Mutating a nanobody against a WYL domain-containing protein

The starting design is a 117-residue nanobody with no well-defined way of sitting on its target, a WYL domain-containing protein from Bacillota. All structures and binding effects here are computed, not measured.

Target: MKILNEPVDMIAIFYKESGKIKPFKFRYKDTSVRVEKISKIYEEKLAGNKRIVFVCIHNGKDIYELKYEVDTCRWFLFKK

Starting nanobody: EVQLVESGGGLVQPGGSLRLSCAASGGTSRYDFRGWFRQAPGKEREFVAAIDLSDGDTAYADSVKGRFTISADNSKNTAYLQMNSLKPEDTAVYYCAKLYFGGRYDWGQGTLVTVSS

Co-folded model of the target and the binder:
């Protein structure tokens, strides 16, 4: 199932001194999903807006991305 | 409306321990995320630890890993912060929070922890 740029509600931890961001859980279709493993973090721009991309692995095999849009403080889900 | 009441703060020597409690009442959320934050004088409030009461998942600030442990007693709707090996740098007002999906927080009034010789 393809998911493109789906807005999600997120619980995330922002570490002040390091600037690190740790997504903890998000809500997708009324189901809470724990962020189990983040394999890669990188930055991109979408329409001029900076996004921090977290490449996540669920159950050891299912890959998805969470994107944090810095200027709006909004989170988006991508799954191919 | 959730109400959060912190307790357990006080004065302690470096290397000592304290246990903070955060009792909650009210609220209607199915999910219950509790966190501890702290604010030292002249600084912004910073994250310390969080727990998901539904499954026990935890997260910690790097500065407290291995020294602080967050836990919960769901029967009392209470979260705890066990603080060991305390340092003067841990001196702050400690706030309990309930975290919600969508980024809203409910805050307690705070409890002062002072670590000094």
């Amino acid at each position: 199932m393809k998911i493109l740029n789906e807005p999600v509600d997120m619980i995330a931890i922002f570490y002040k001194e390091s600037g690190k961001i740790k997504p903890f859980k998000f809500r997708y279709k009324d189901t809470s999903v724990r962020v189990e493993k983040i394999s890669k973090i990188y930055e991109e721009k979408l329409a001029g807006n900076k996004r921090i991309v977290f490449v996540c692995i669920h159950n050891g095999k299912d890959i998805y991305e969470l994107k944090y849009e810095v200027d709006t403080c909004r989170w988006f889900l991508f799954k191919k | 409306e959730v109400q959060l009441v912190e307790s357990g703060g006080g004065l302690v020597q470096p290397g000592g321990s304290l246990r903070l409690s955060c009792a909650a009442s009210g609220g209607t959320s199915r999910y219950d995320f509790r966190g501890w934050f702290r604010q030292a004088p002249g600084k912004e409030r910073e994250f310390v630890a969080a727990i998901d009461l539904s499954d026990g998942d935890t997260a910690y600030a790097d500065s407290v890993k291995g020294r602080f442990t967050i836990s919960a007693d769901n029967s009392k709707n209470t979260a705890y912060l066990q603080m060991n090996s305390l340092k003067p740098e841990d001196t702050a007002v400690y706030y309990c929070a309930k975290l919600y999906f969508g980024g809203r927080y409910d805050w307690g009034q705070g409890t002062l922890v002072t670590v000094s010789s």

Numbering runs sequentially along each chain and follows no antibody scheme. Every mutation is in the nanobody, and each trial is compared with the parent, the best design up to that point.

With Arg30→Lys and Phe33→Val in CDR1 and Gly102→Ser in CDR3, the nanobody is predicted to bind about as well as the parent. The variant does adopt a pose, with Val33 against the target's Ile11 and Phe24, while Lys30 and Ser102 find no lasting partner. The mutations are not kept.

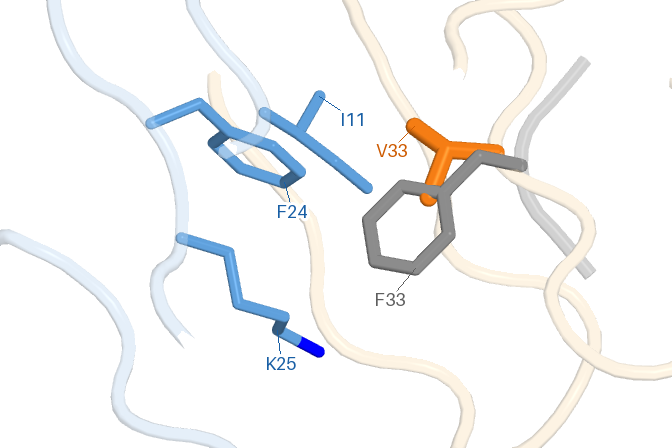
Phe33→Val beside target Ile11, Phe24 and Lys25, with the old side chain gray, the new one orange and target residues blue. The close-ups each come from a single predicted structure, whose polar contacts are dashed; only those that persist from model to model count as bonds in the text.

The Leu99→Lys variant, altered in CDR3, is predicted to perform worse than the parent. A hydrophobic side chain becomes a charged one, which could be costly to bury, but neither design docks clearly enough to show a cause.

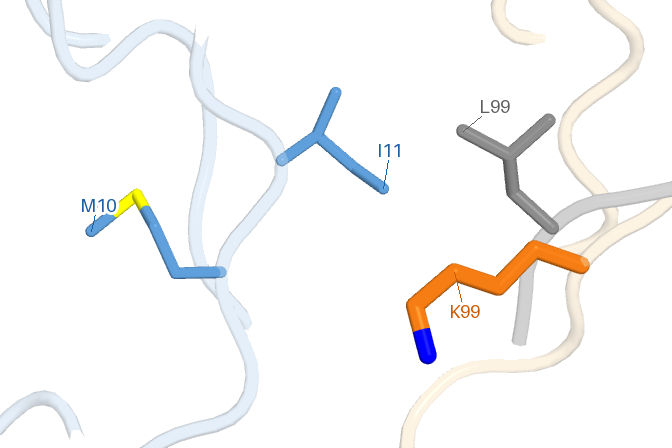
Leu99→Lys near target Met10 and Ile11, with the old binder superposed on the new pose.

With Asp52→Gly in CDR2 and Tyr100→Leu and Phe101→Glu in CDR3, predicted binding is reduced. CDR2 loses a carboxylate and CDR3 two aromatic rings. The pose remains undefined, so no contact tells us which loss matters.

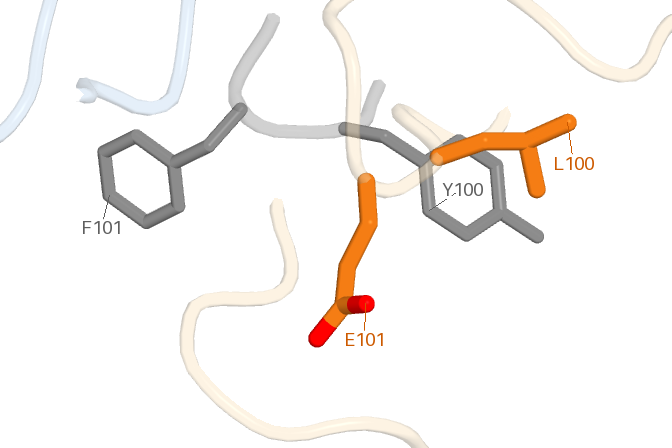
Phe101→Glu and Tyr100→Leu, with the old binder superposed on the new pose.

With Asp55→Val in CDR2 and Tyr100→Asn in place, the nanobody is expected to bind less well. Again an acid and a ring go together, and again there is no reliable interface to explain the result. The starting design remains the parent.

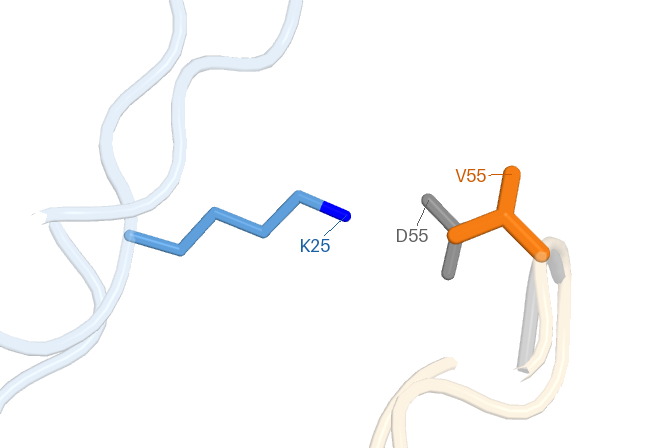
Asp55→Val near target Lys25, with the old binder superposed on the new pose.

The Phe101→Tyr variant is modelled as on par with the parent and is not kept. Its placement is still uncertain, but the position seems to tolerate an added hydroxyl when the ring is preserved.

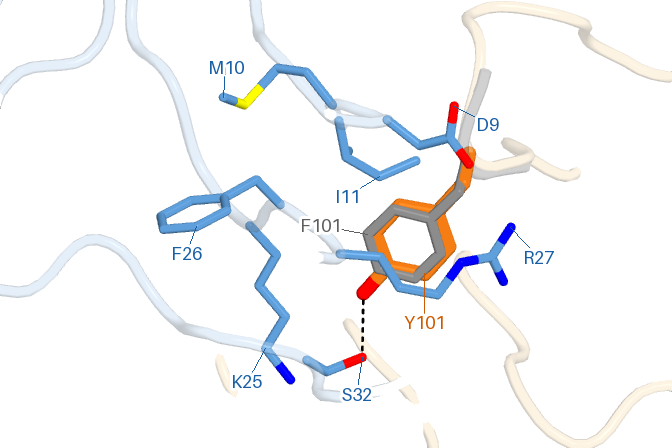
Phe101→Tyr among target residues including Met10, Ile11, Phe26 and Arg27.

With Thr58→Asn and Ala59→Ile applied in CDR2, predicted binding is enhanced. The nanobody now settles onto the target's strands. Ile59 rests against target Lys22 and Phe24, and the backbone of Asn58 hydrogen-bonds to target Arg34. Isoleucine plausibly reaches a surface that alanine cannot, formed by the phenyl ring and the aliphatic stem of the lysine. Both mutations carry forward.

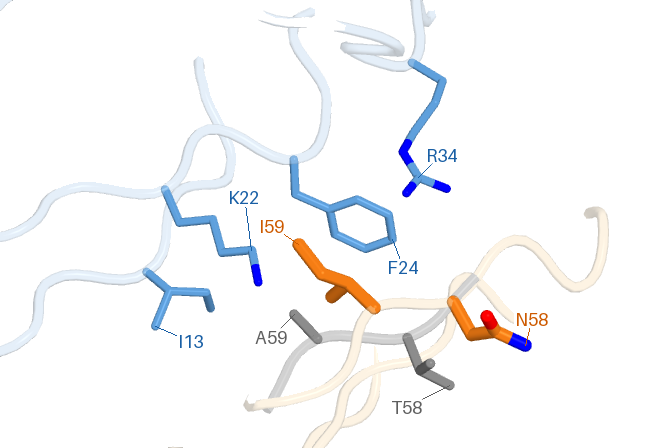
Ala59→Ile and Thr58→Asn with target Ile13, Lys22, Phe24 and Arg34.

With Phe101→Met and Tyr105→Trp in CDR3, the nanobody is predicted to bind far worse. In the parent, Phe101 lies against target Asp9, Met10, Ile11, Phe26 and Arg27, and Tyr105 hydrogen-bonds to the backbone of target Ala12. The variant has no settled pose. Flexible methionine may fill that site less well than a flat ring, though the bulkier Trp105 could also be responsible.

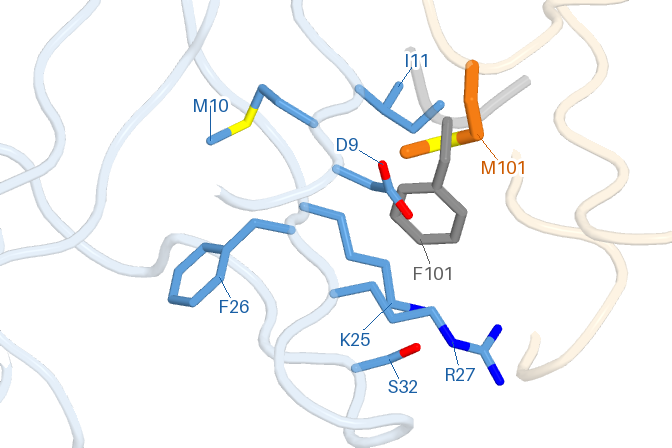
Phe101→Met among target residues including Asp9, Met10, Ile11, Phe26 and Arg27.

The Ile59→Ala variant performs far worse than the parent in the prediction. Trimming the side chain to a methyl removes the bulk that met target Lys22 and Phe24, and the defined pose goes with it. Since Asn58 is still present, this reversion shows that the earlier gain depends on Ile59, which stays.

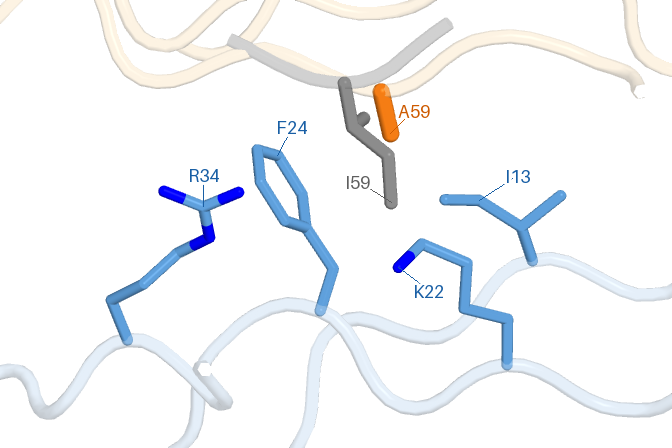
Ile59→Ala with target Ile13, Lys22, Phe24 and Arg34.

With Arg30→Lys and Tyr31→Phe in CDR1, together with Phe101→Trp, binding is expected to improve. Arg30 only grazed target Asp30, whereas Lys30 forms a salt bridge with it and hydrogen-bonds to its backbone. Phe31 keeps the tyrosine's contact with target Arg27 and adds target Thr31 and Ser32. Trp101 retains the phenylalanine's partners and extends to target Lys25 and Ser32, as one might expect of the larger indole. Any of these could contribute, and all three pass into the new parent.

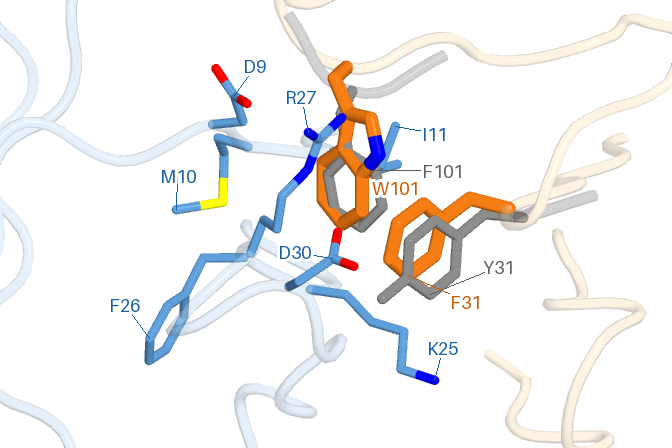
Phe101→Trp and Tyr31→Phe with target residues including Ile11, Lys25, Arg27 and Asp30.

With Asp52→Glu in place, the nanobody is predicted to bind better. Either acid makes a salt bridge with target Lys25 and a hydrogen bond to target Ser32. Glutamate actually gives up some packing against that lysine, and a backbone hydrogen bond between nanobody Gly102 and target Met10 disappears, so the contacts do not explain the gain. Perhaps the extra methylene lets the carboxylate reach its partners with less strain. Glu52 is kept.

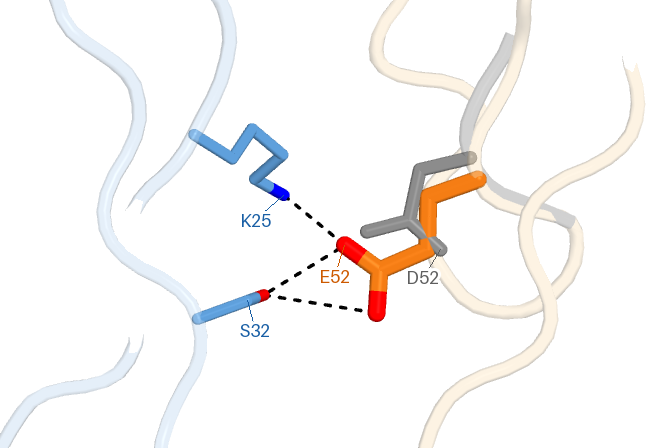
Asp52→Glu with target Lys25 and Ser32.

The variant carrying Phe31→Leu and, in CDR2, Ile51→Leu is computed to perform far worse than the parent. Phe31 had been spread across target Arg27, Asp30, Thr31 and Ser32, while Ile51 only brushed target Phe24. The variant no longer docks reliably. Loss of the ring is the more obvious suspect, but altered branching at position 51 could also disturb CDR2.

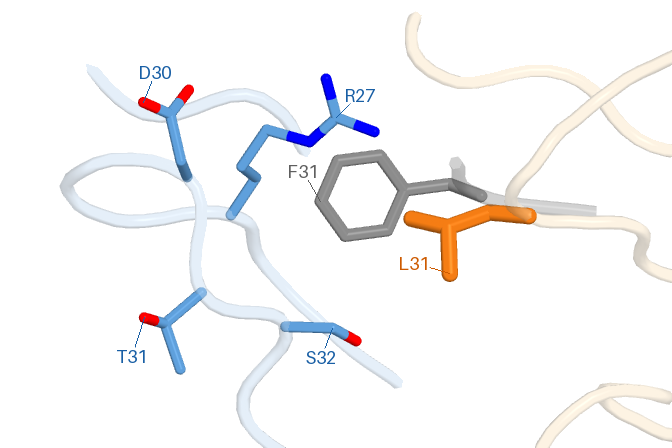
Phe31→Leu with target Arg27, Asp30, Thr31 and Ser32.

With Asp55→Asn, Trp101→Asp and Tyr105→Phe applied, predicted binding falls sharply. The pose becomes uncertain too. Asparagine cannot replace the salt bridge from Asp55 to target Lys25, and a small acid seems a poor substitute for an indole lying against target Met10, Ile11 and Phe26, especially with target Asp9 alongside. Tyr105 had only a marginal contact with target Ala12, so it is the least likely cause, although the effects cannot be separated.

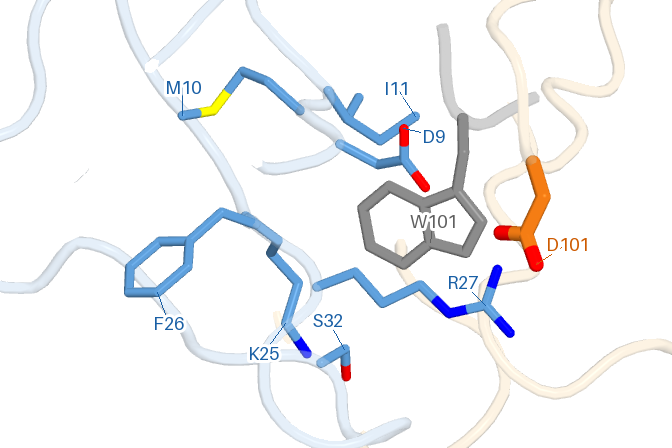
Trp101→Asp near target Asp9, Met10, Ile11 and Phe26, with the variant superposed on the parent's pose.

With Phe33→Tyr in place, the nanobody is expected to bind far worse. Phe33 nestles against target Ile11, Phe24 and Lys25, and one added hydroxyl is enough to unsettle the pose. Presumably this largely nonpolar site has no room or no hydrogen-bonding partner for it. That fits the earlier tolerance of the smaller, nonpolar valine, albeit in a different background and alongside other mutations.

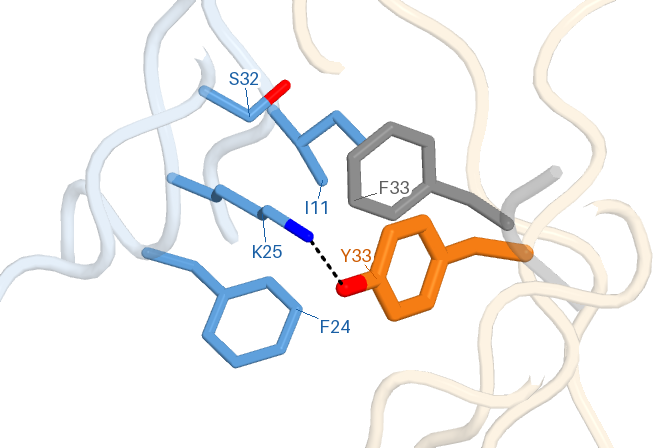
Phe33→Tyr with target Ile11, Phe24, Lys25 and Ser32.

The variant with Glu52→Tyr and Asn58→Tyr is predicted to fare far worse than the parent. Tyr52 leans on target Lys25 but loses the salt bridge and the hydrogen bond to target Ser32. Tyr58 keeps the bond to target Arg34, which needs only the nanobody's backbone. Elsewhere, Ile59 picks up target Ile13, while Lys30 lets go of target Asp30 altogether. The new packing apparently cannot pay for the lost polar contacts.

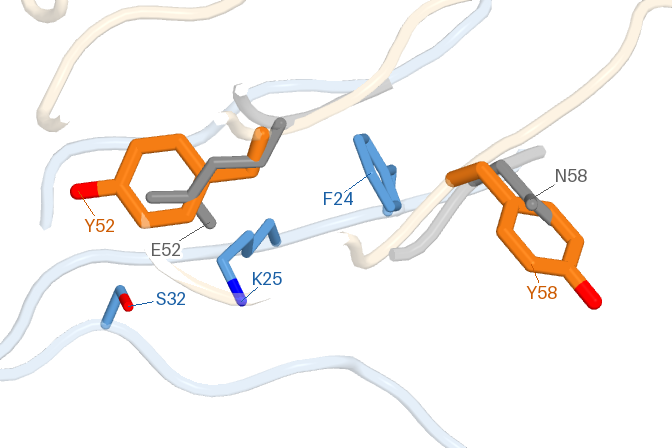
Glu52→Tyr and Asn58→Tyr with target Phe24, Lys25 and Ser32.

With Phe33→His, Ile59→Leu and Leu99→Ile applied, modelled binding is greatly reduced. These mutations disturb a shared hydrophobic patch: in the parent, Leu99 touches target Ile11, Ile59 touches target Phe24, and Phe33 touches both. No clear pose survives. The polar histidine may cause the same trouble as tyrosine, though the two changes of shape could matter as well. The parent stands.

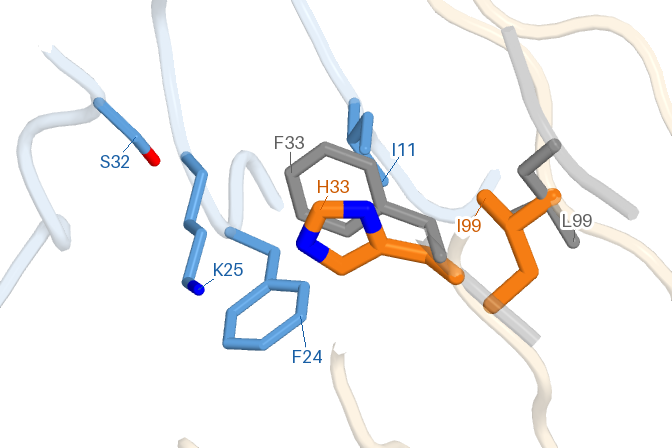
Phe33→His and Leu99→Ile with target Ile11, Phe24, Lys25 and Ser32.

With Asp32→Asn in CDR1, Ser54→Asn in CDR2 and Tyr105→Lys in place, the nanobody is predicted to bind better. None of the new residues holds a contact with the target, and of the old ones only Tyr105 did, lightly, at target Ala12. Nanobody Gly102 does regain its backbone hydrogen bond with target Met10. The benefit may be indirect, through loop shape or overall charge, and cannot be assigned to one mutation. All three are kept.

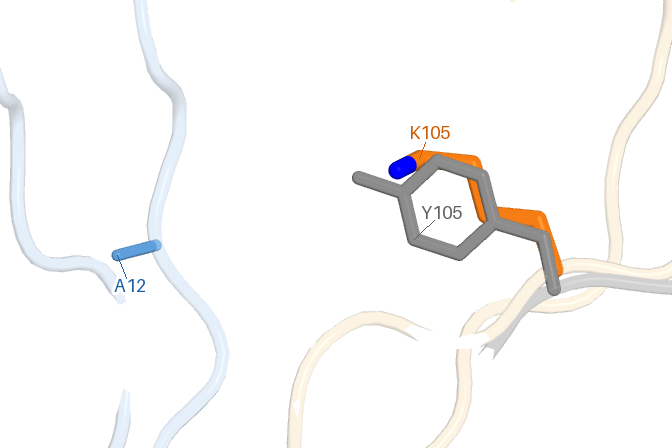
Tyr105→Lys beside target Ala12.

This is the best design of the run, with a confidently modelled interface and far better predicted binding than the starting nanobody.

Final nanobody: EVQLVESGGGLVQPGGSLRLSCAASGGTSKFNFRGWFRQAPGKEREFVAAIELNDGDNIYADSVKGRFTISADNSKNTAYLQMNSLKPEDTAVYYCAKLYWGGRKDWGQGTLVTVSS

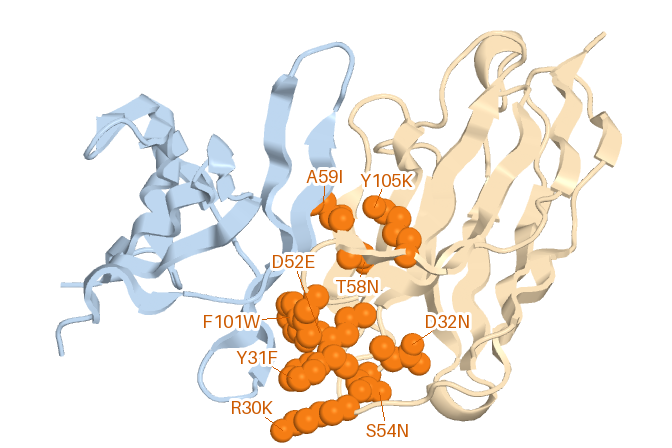
The whole final complex, with the target pale blue, the nanobody pale orange and side chains that differ from the start as orange spheres.

The predictions favor a binder that covers the target's Ile11 and Phe24 with nonpolar side chains, here Phe33, Ile59 and Leu99. Single mutations support isoleucine over alanine at 59 and phenylalanine over tyrosine at 33. Combined mutations suggest a large aromatic at 101, lying between target Met10 and Phe26, and a phenyl ring at 31 against target Arg27.

Around that core, the favored design matches the target's charges. Glu52, Asp55 and Asp57 surround target Lys25, with glutamate preferred to aspartate at 52, and Lys30 pairs with target Asp30. From the framework, Glu44 meets target Lys16, Asp62 meets target Lys20 and Lys22, and Phe47 adds packing against target Ile13. Positions 58, 60 and 102 contribute through their backbones.

The changes to avoid, by these predictions, are a polar ring at 33 and a truncated side chain at 59. With less certainty, since they came in combinations, the same goes for losing the aromatics at 31 and 101 and for removing the acids that face target Lys25.